# A nanobody interface on an archaeal DUF424 protein

The site on this archaeal DUF424 family protein posed a problem of mixed chemistry. A binder had to cover aliphatic and aromatic side chains on strands and loops while accommodating the polar groups and arginines beside them, which are costly to take out of water without a partner.

Target sequence: MEGKILVKVHESNRRVIAICDPELLGKKFVDGQFQLDMNPLFYGGEEMSAEELGKLIKSLERAYPSYNIVGKKSIDLCLKNDLISKEGIGKISGIPHAMVF

Starting nanobody (VHH): QVQLVESGGGLVQAGASLRLSCAASGSVDSIKNYEMGWYRQAPGKQRELVAAITNRDGKINYADSVKGRFTISRDRAKNMVYLQMNSLKPEDTAVYYCNFLAAINMKWKESWGQGTQVTVSS

Predicted complex (target, then binder):
Amino acid sequence: MEGKILVKVHESNRRVIAICDPELLGKKFVDGQFQLDMNPLFYGGEEMSAEELGKLIKSLERAYPSYNIVGKKSIDLCLKNDLISKEGIGKISGIPHAMVF
Amino acid sequence: QVQLVESGGGLVQAGASLRLSCAASGSVDSIKNYEMGWYRQAPGKQRELVAAITNRDGKINYADSVKGRFTISRDRAKNMVYLQMNSLKPEDTAVYYCNFLAAINMKWKESWGQGTQVTVSS
Repeated sequence: MEGKILVKVHESNRRVIAICDPELLGKKFVDGQFQLDMNPLFYGGEEMSAEELGKLIKSLERAYPSYNIVGKKSIDLCLKNDLISKEGIGKISGIPHAMVF
Repeated sequence: QVQLVESGGGLVQAGASLRLSCAASGSVDSIKNYEMGWYRQAPGKQRELVAAITNRDGKINYADSVKGRFTISRDRAKNMVYLQMNSLKPEDTAVYYCNFLAAINMKWKESWGQGTQVTVSS
């Protein structure tokens, strides 16, 4: 239960992977001029464990996907997998996020 | 909006070199968190990464198939990205696209060039 996150793989000319904490889905947050819109069409993916996410990241690394990561649990898991660094983490309304190229 | 203009493609013999250039214009000067790079698409295949470089920390990624032969570089003052392609092989034949990807307000904003044909004859 703890550590489950939502993962959606968007396939187009570039592969983009959306990762978020399940409890954030469908919510909107505003912080000044910045907006965090947890649109289910973009973030509403499959539920994954920490282990499943780690396998996915490794399996896709040679395809060089981009990642959009939102939420404390999701960020912590991506830090553990060396996908992001602390310097790449921002916050909107106290919610951590990262965009990986 | 960022616009991309590519140049430098052509027909060459195997073993030759080419240099691709990409000029970015428009709102690029107001954007700090972005990546520029090159993708290619051969007939019947999916578009694939060739090389890319991030703006903030200059991180470079190369596809395994081009490592040691291709070099990506940039001129930040001119908003230019270059791809030096050495030791070209027939399997490098593809349309090469310049790509710009920005992270703005938690959204990806992407631009593509028109593509430039590179043909490598055996």

All structures and changes in binding were computed, and none was measured experimentally. Each round altered the best design so far, called the reference, and substitutions were carried forward only when the variant replaced it. Numbering is sequential along each chain and follows no antibody scheme.

## The binding loops around target Arg14 and Phe101

Round 1 introduced p.Glu110Tyr into the binder's CDR3, where the glutamate only grazed target Arg14. The substitution was predicted to be harmful, and the starting design remained the reference. The variant could not be placed reliably on the target, but losing a negative charge near the arginine was a plausible cause.

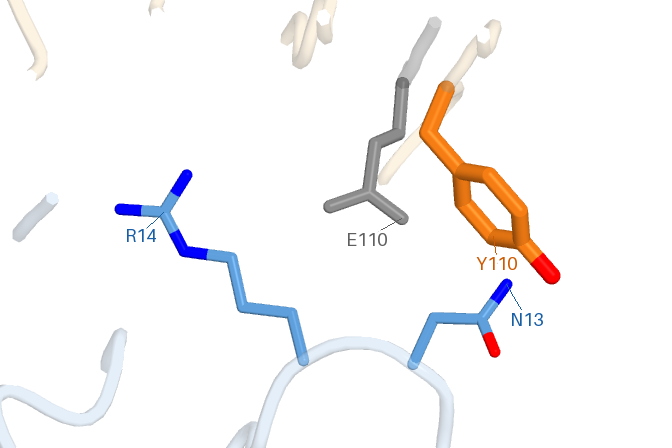
The site of p.Glu110Tyr beside target Asn13 and Arg14, with the old side chain gray, the new one orange and target residues blue. Dashes in these pictures mark polar contacts in a single prediction; the text goes by what most predictions agree on, which may be fewer bonds.

Round 2 paired p.Asn33Asp in CDR1 with p.Leu101Phe in CDR3. Both original residues lay against target Phe101, and the leucine also met target Arg14. The pair was expected to enhance affinity and entered the reference. Both new residues kept those contacts, and binder Phe101 additionally reached target Ser66. Binder Glu110 gained a salt bridge to target Arg14, although framework Tyr39 and Arg47 lost some packing. The larger ring may have filled the space better, but this round could not separate the two substitutions.

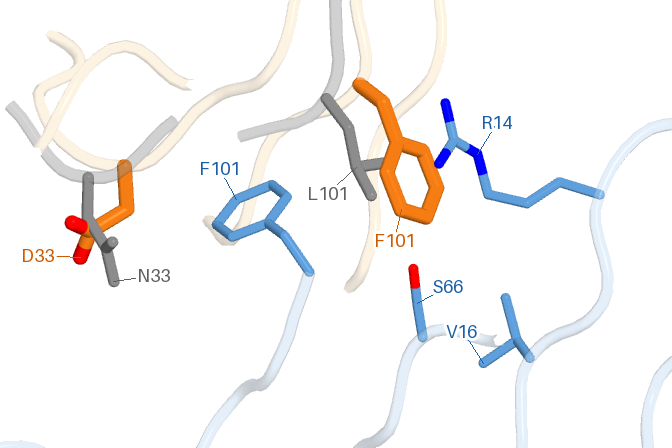
Substitutions p.Leu101Phe and p.Asn33Asp with target Arg14, Val16, Ser66 and Phe101.

In round 3, CDR3 received p.Met106Ile and p.Trp108Gly. The methionine had touched target Leu36, Ile92, His97 and Met99 and made a backbone hydrogen bond to Asn68, while the tryptophan had covered target Val16, Ser66, Tyr67, Met99, Val100 and Phe101. Together the changes were expected to reduce affinity sharply and were discarded. No dependable binding mode emerged, probably because so much nonpolar packing had been disturbed at once.

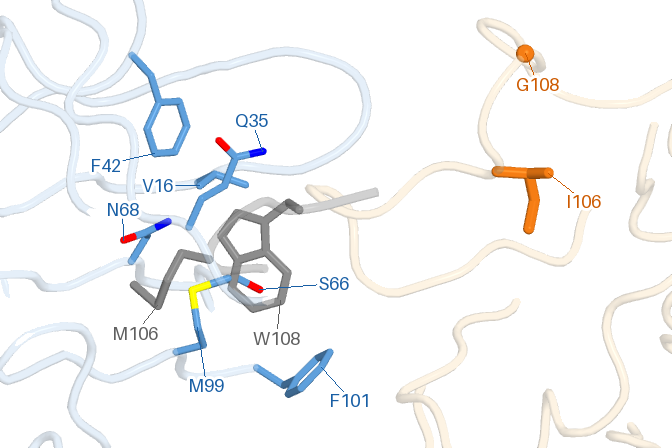
The p.Met106Ile and p.Trp108Gly variant laid onto the earlier design's pose, near target Val16, Ser66, Asn68, Met99 and Phe101.

Round 4 tested p.Ala102Val at a CDR3 position in marginal contact with target Phe101. It was predicted to be very harmful and was dropped. The modelled complex was uncertain, and the alanine's slight contact did not explain so large an effect. A branched side chain may have interfered with the shape of the loop.

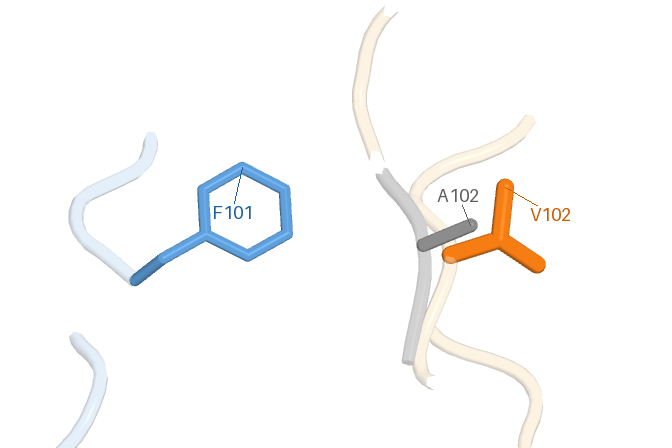
The site of p.Ala102Val beside target Phe101.

Round 5 combined p.Glu35Leu with p.Trp108Leu. The CDR1 glutamate had formed a salt bridge with target Arg14 and touched Phe101, and the tryptophan had spanned the target patch around Ser66 and Met99. The variant was expected to reduce affinity greatly, so the reference stood. It had no well-defined position on the target. Leucine may have been too small to replace the indole ring, although the loss of the glutamate could also have mattered.

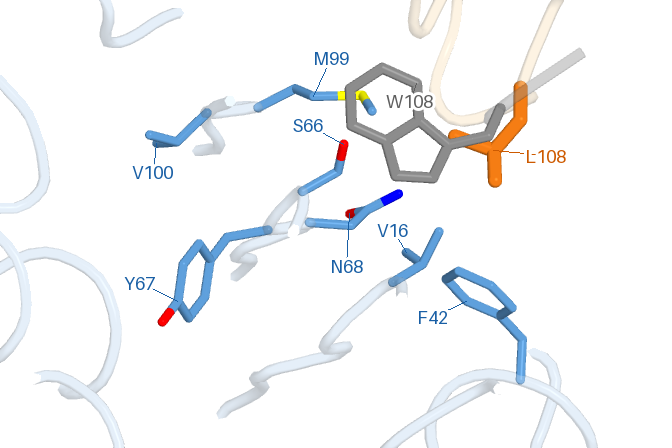
Substitution p.Trp108Leu among target Val16, Ser66, Tyr67, Met99 and Val100.

In round 6, p.Thr54Val altered a CDR2 residue that rested on target Phe101. Predicted to be helpful, it became part of the reference. Valine preserved the contact, and binder Lys59 gained a hydrogen bond to the backbone of the same target residue. Exchanging a hydroxyl for a methyl group changes the shape very little, and probably offered the aromatic ring a more suitable nonpolar neighbour.

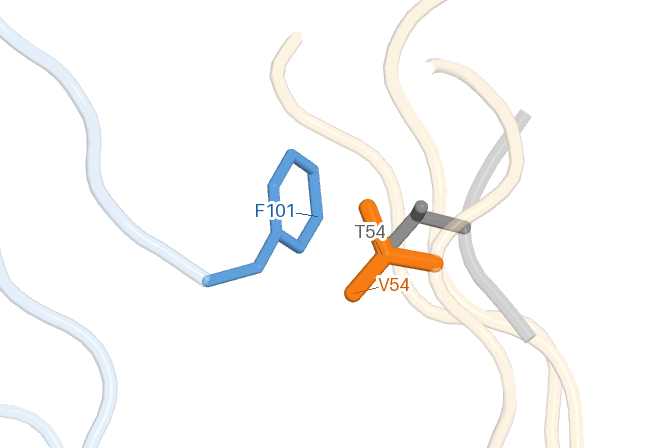
The site of p.Thr54Val next to target Phe101.

Round 7 made three CDR3 substitutions: p.Phe101His, p.Ala102Asn and p.Glu110His. The binder's phenylalanine had contacted target Arg14, Ser66 and Phe101, the alanine had brushed target Phe101, and the glutamate had paired with target Arg14. The set was predicted to be strongly harmful and was not retained. No reliable complex was obtained. A more polar ring, a crowded loop or the missing negative charge could each have contributed.

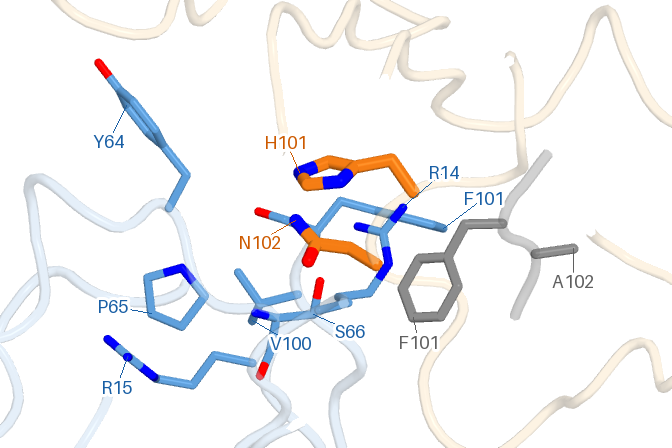
Substitutions p.Phe101His and p.Ala102Asn laid onto the earlier design's pose, near target Arg14, Tyr64, Ser66 and Phe101.

Round 8 applied p.Phe101Leu alone, replacing the binder ring that lay against target Arg14, Ser66 and Phe101. This reversion was expected to reduce affinity, and the reference kept its phenylalanine. Leucine no longer reached target Ser66, and binder Asp33, Lys59 and Ala103 lost contacts with target Phe101. Framework contacts gained with target Arg14 and Tyr64 apparently did not compensate, suggesting that the ring fitted better in this background.

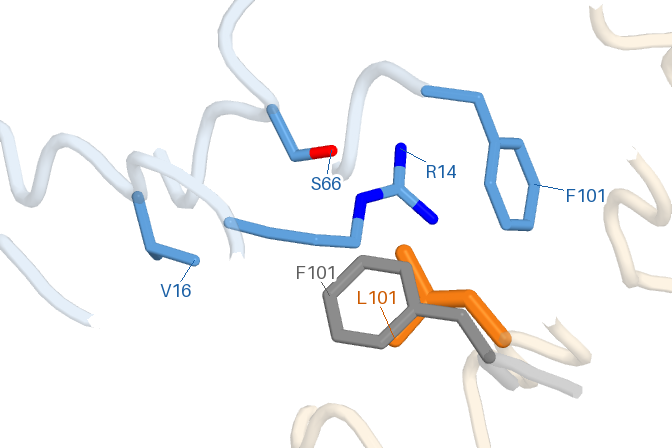
The site of p.Phe101Leu with target Arg14, Val16, Ser66 and Phe101.

Round 9 repeated p.Phe101Leu alongside p.Glu35Arg and p.Glu110Asp. Both binder glutamates had formed salt bridges with target Arg14, Glu35 had also touched target Phe101, and the ring had the contacts just described. This combination was expected to enhance affinity, and all three substitutions were carried forward.

Binder Asp110 both packed against target Arg14 and formed a salt bridge with it, while Leu101 touched target Arg14 and Phe101. Binder Arg35 lay on target Phe101 but brought a like charge close to Arg14. Elsewhere, binder Tyr39, Leu49 and Trp108 gained packing, whereas Tyr39, Lys59 and Asn99 lost hydrogen bonds. The aspartate may have tempered the repulsion between the arginines, but the contacts did not readily explain the gain, and no single substitution could be credited.

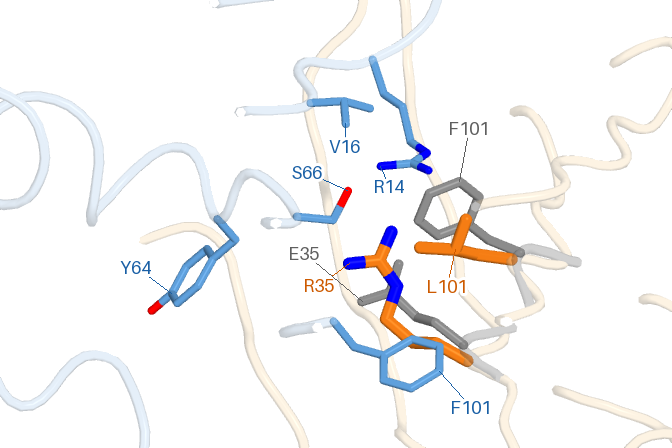
Substitutions p.Phe101Leu and p.Glu35Arg with target Arg14, Tyr64, Ser66 and Phe101.

## CDR2, target Tyr64 and the surrounding contacts

Round 10 introduced p.Asn61Arg into CDR2, where the asparagine sat against target Tyr64. The change was predicted to be severely harmful and was set aside. Arginine kept that contact and added a hydrogen bond to the tyrosine's backbone, but binder Tyr39, Arg47 and Leu49 lost their packing with target Arg14, Asn13 and Tyr64, respectively. Accommodating the long side chain may have shifted the framework.

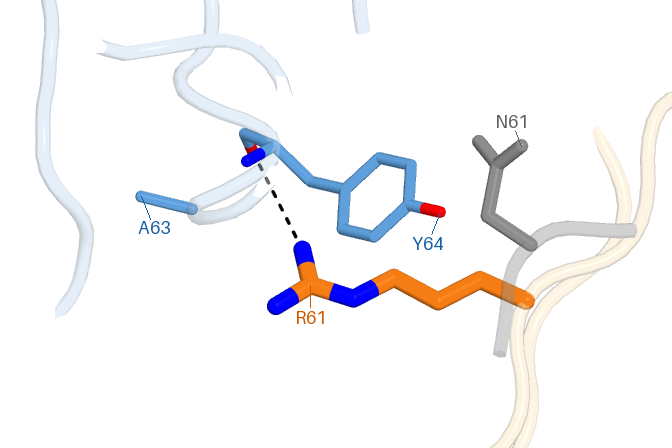
The site of p.Asn61Arg beside target Ala63 and Tyr64.

Round 11 changed the same neighbour of target Tyr64 by p.Asn61Asp. A large reduction in affinity was expected, and asparagine stayed. Aspartate made no persistent contact, and packing on target Asn13 and Arg14 diminished. Since both charges had fared badly, a compact neutral residue seemed better suited to this position.

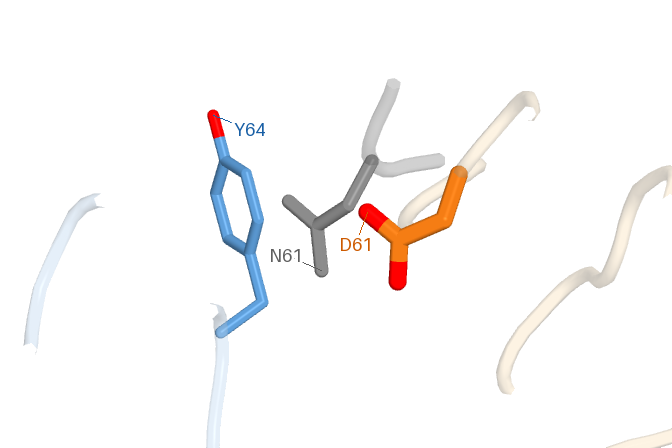
The site of p.Asn61Asp beside target Tyr64.

Round 12 brought together p.Asp33Asn, p.Arg56Ala and p.Asp110Glu. In the binder, Asp33 had lightly touched target Phe101, Arg56 of CDR2 had no stable partner, and Asp110 had been paired with target Arg14. The set was predicted to be harmless but of no clear benefit, leaving the reference unchanged. The new asparagine met target Phe101, the alanine stayed clear, and the glutamate preserved both packing and salt bridge. Either acid therefore appeared acceptable at binder position 110.

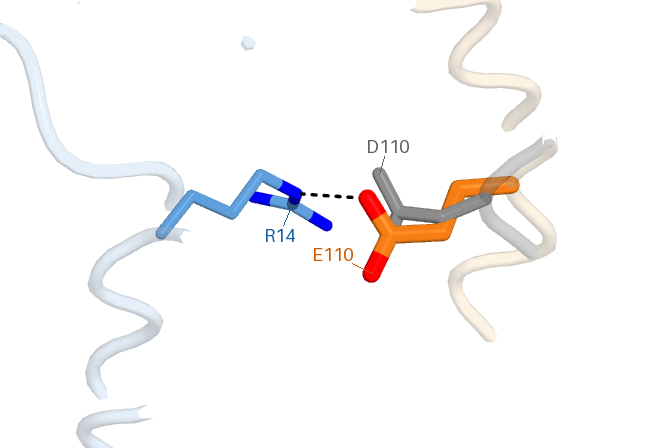
Substitution p.Asp110Glu next to target Arg14.

## CDR3 and the target strands

In round 13, p.Asn105Ile replaced a binder residue that only skimmed target Phe34 and Gln35. It was expected to reduce affinity markedly and was rejected. Isoleucine found no lasting contact, and binder Trp108 lost its packing with target Tyr67. These small differences hardly accounted for the outcome, although asparagine may have supported a loop conformation that a branched residue could not.

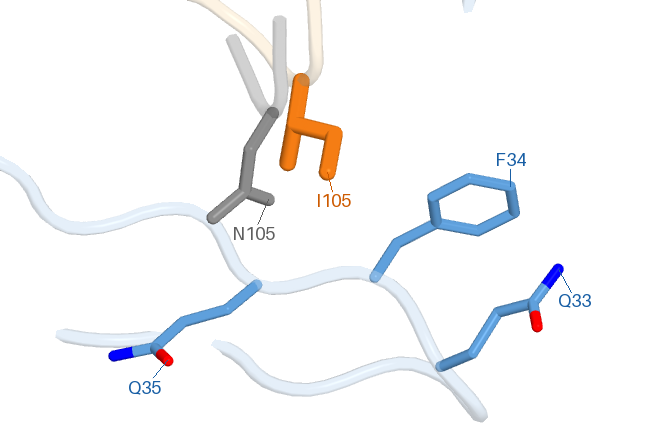
The site of p.Asn105Ile near target Gln33, Phe34 and Gln35.

Round 14 examined p.Trp108Ile on its own, exchanging the ring that covered target Ser66, Tyr67, Met99, Val100 and Phe101. The substitution was predicted to be highly harmful, and tryptophan was kept. The variant adopted no trustworthy orientation. A short aliphatic side chain presumably could not span neighbouring strands as the broad, flat indole had.

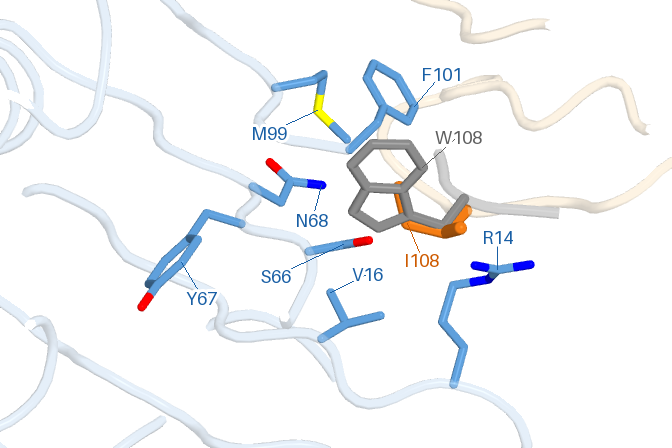
Substitution p.Trp108Ile among target Val16, Ser66, Tyr67, Met99 and Phe101.

Round 15 comprised p.Arg35Val, p.Asn105Asp and p.Trp108Val. The arginine had rested on target Phe101 near Arg14, the asparagine had grazed target Phe34 and Gln35, and the tryptophan had lain across the strands. The trio was expected to reduce affinity steeply and went no further. With the complex unresolved, the lost indole was a likely cause but could not be singled out.

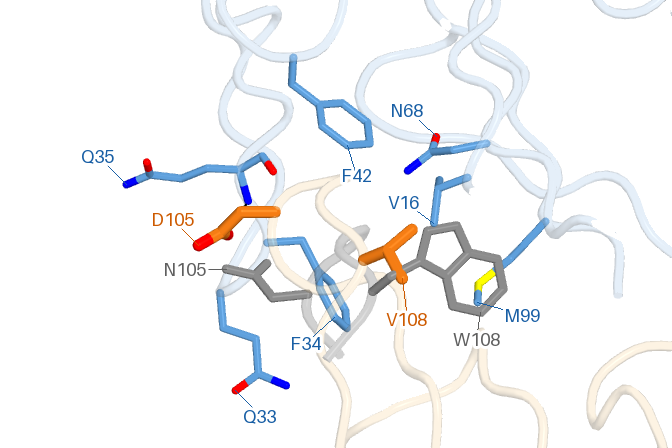
Substitutions p.Trp108Val and p.Asn105Asp with target Val16, Phe34, Gln35, Asn68 and Met99.

Round 16 isolated p.Trp108Val at the same patch around target Tyr67 and Met99. It too was predicted to be very harmful and was discarded. Again no reliable placement was found. Every variant with a smaller residue here had fared badly, which suggested that hydrophobicity was insufficient without the size and shape of tryptophan.

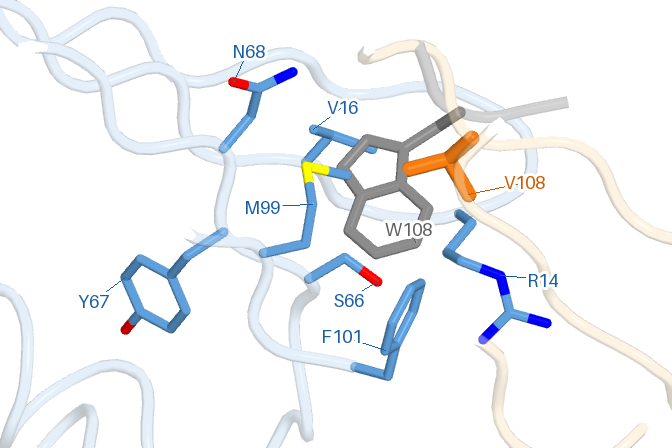
The site of p.Trp108Val with target Val16, Ser66, Tyr67, Met99 and Phe101.

Round 17 joined p.Arg35Lys, p.Ala103Leu and p.Asp110His. On the target, the original residues had contacted Phe101, Met99 and Arg14, respectively, the last through a salt bridge. Affinity was expected to be much reduced, and the reference was retained. The binding geometry was uncertain. Leucine may have crowded the methionine, and histidine could not supply a negative charge, but the individual effects were unknown.

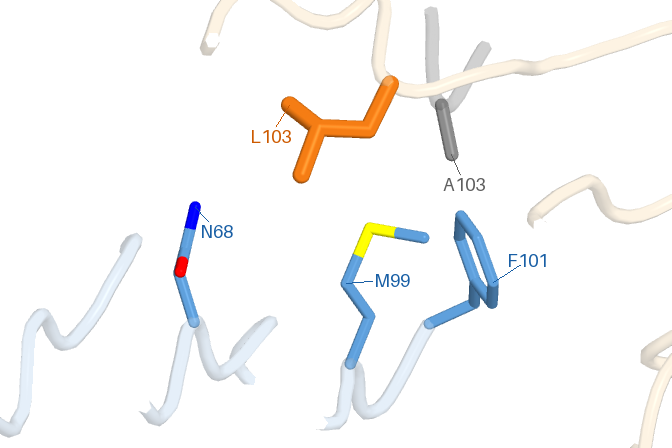
Substitution p.Ala103Leu near target Asn68, Met99 and Phe101.

In round 18, p.Asp110Asn converted the binder carboxylate paired with target Arg14 into an amide. This was predicted to be strongly harmful, so aspartate remained. Asparagine made only glancing contact with the arginine, binder Arg47 and Trp112 lost their packing with target Asn13, and Trp112 also left target Arg14. Because the two side chains are nearly identical in size, the result pointed to charge as the important property.

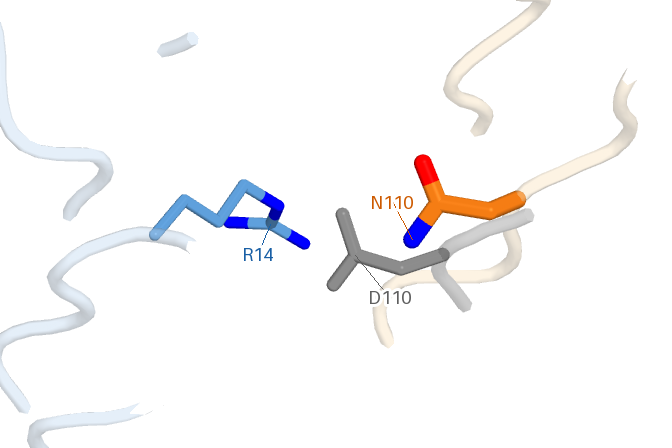
The site of p.Asp110Asn beside target Arg14.

Round 19 reversed a CDR3 charge with p.Lys109Asp, at a residue that had no consistent contact with the target. The substitution was expected to enhance affinity and gave a new reference. Aspartate made no steady contact either, so direct interactions did not explain the result. Longer-range attraction to the target's arginines or an effect on loop conformation was possible.

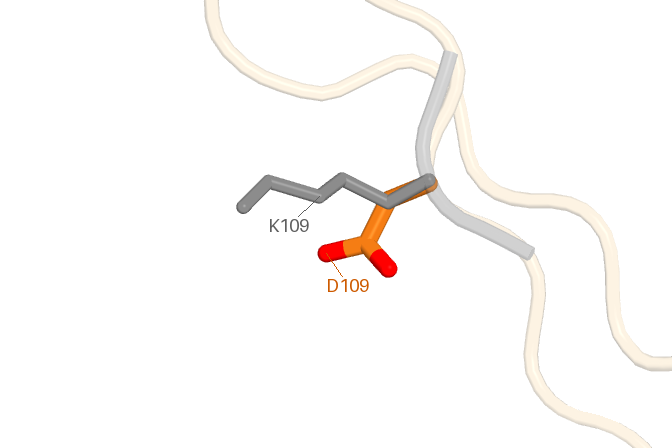
The site of p.Lys109Asp, with no target residue close enough to be drawn.

## The interface as a whole

The best design was the reference from round 19, which was predicted to bind far better than the starting nanobody. It carried p.Asn33Asp, p.Glu35Arg, p.Thr54Val, p.Lys109Asp and p.Glu110Asp, and its interface was modelled with confidence.

Final sequence: QVQLVESGGGLVQAGASLRLSCAASGSVDSIKDYRMGWYRQAPGKQRELVAAIVNRDGKINYADSVKGRFTISRDRAKNMVYLQMNSLKPEDTAVYYCNFLAAINMKWDDSWGQGTQVTVSS

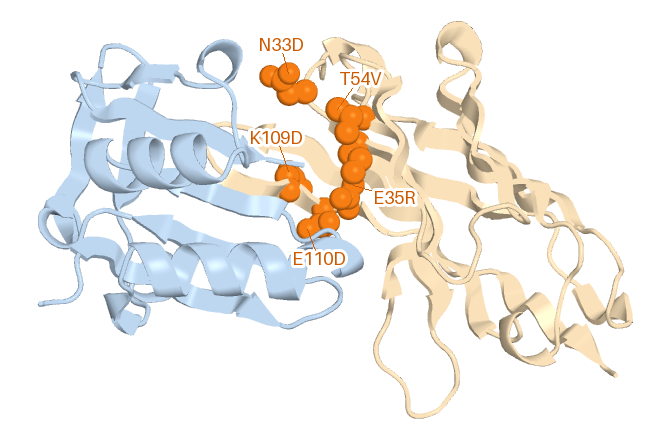
The whole final complex, with the target pale blue, the binder pale orange and side chains that differ from the start as orange spheres.

The predictions favored a binder with Trp108 spread over the target strands and an acid at position 110 facing target Arg14. Binder Met106 covered target Leu36, Ile92 and His97, although it was never varied alone. Around target Phe101, they favored valine over threonine at binder position 54 and alanine over valine at 102. Phenylalanine outperformed leucine at binder position 101 in a direct comparison, yet the best design held leucine together with Arg35 and Asp110.

The predictions also favored keeping binder Asn61 against target Tyr64, keeping Asn105 in CDR3, and having aspartate instead of lysine at 109. The binder changes they most clearly disfavored were shrinking Trp108, neutralizing position 110, charging position 61 and placing a branched hydrophobic residue at 102 or 105.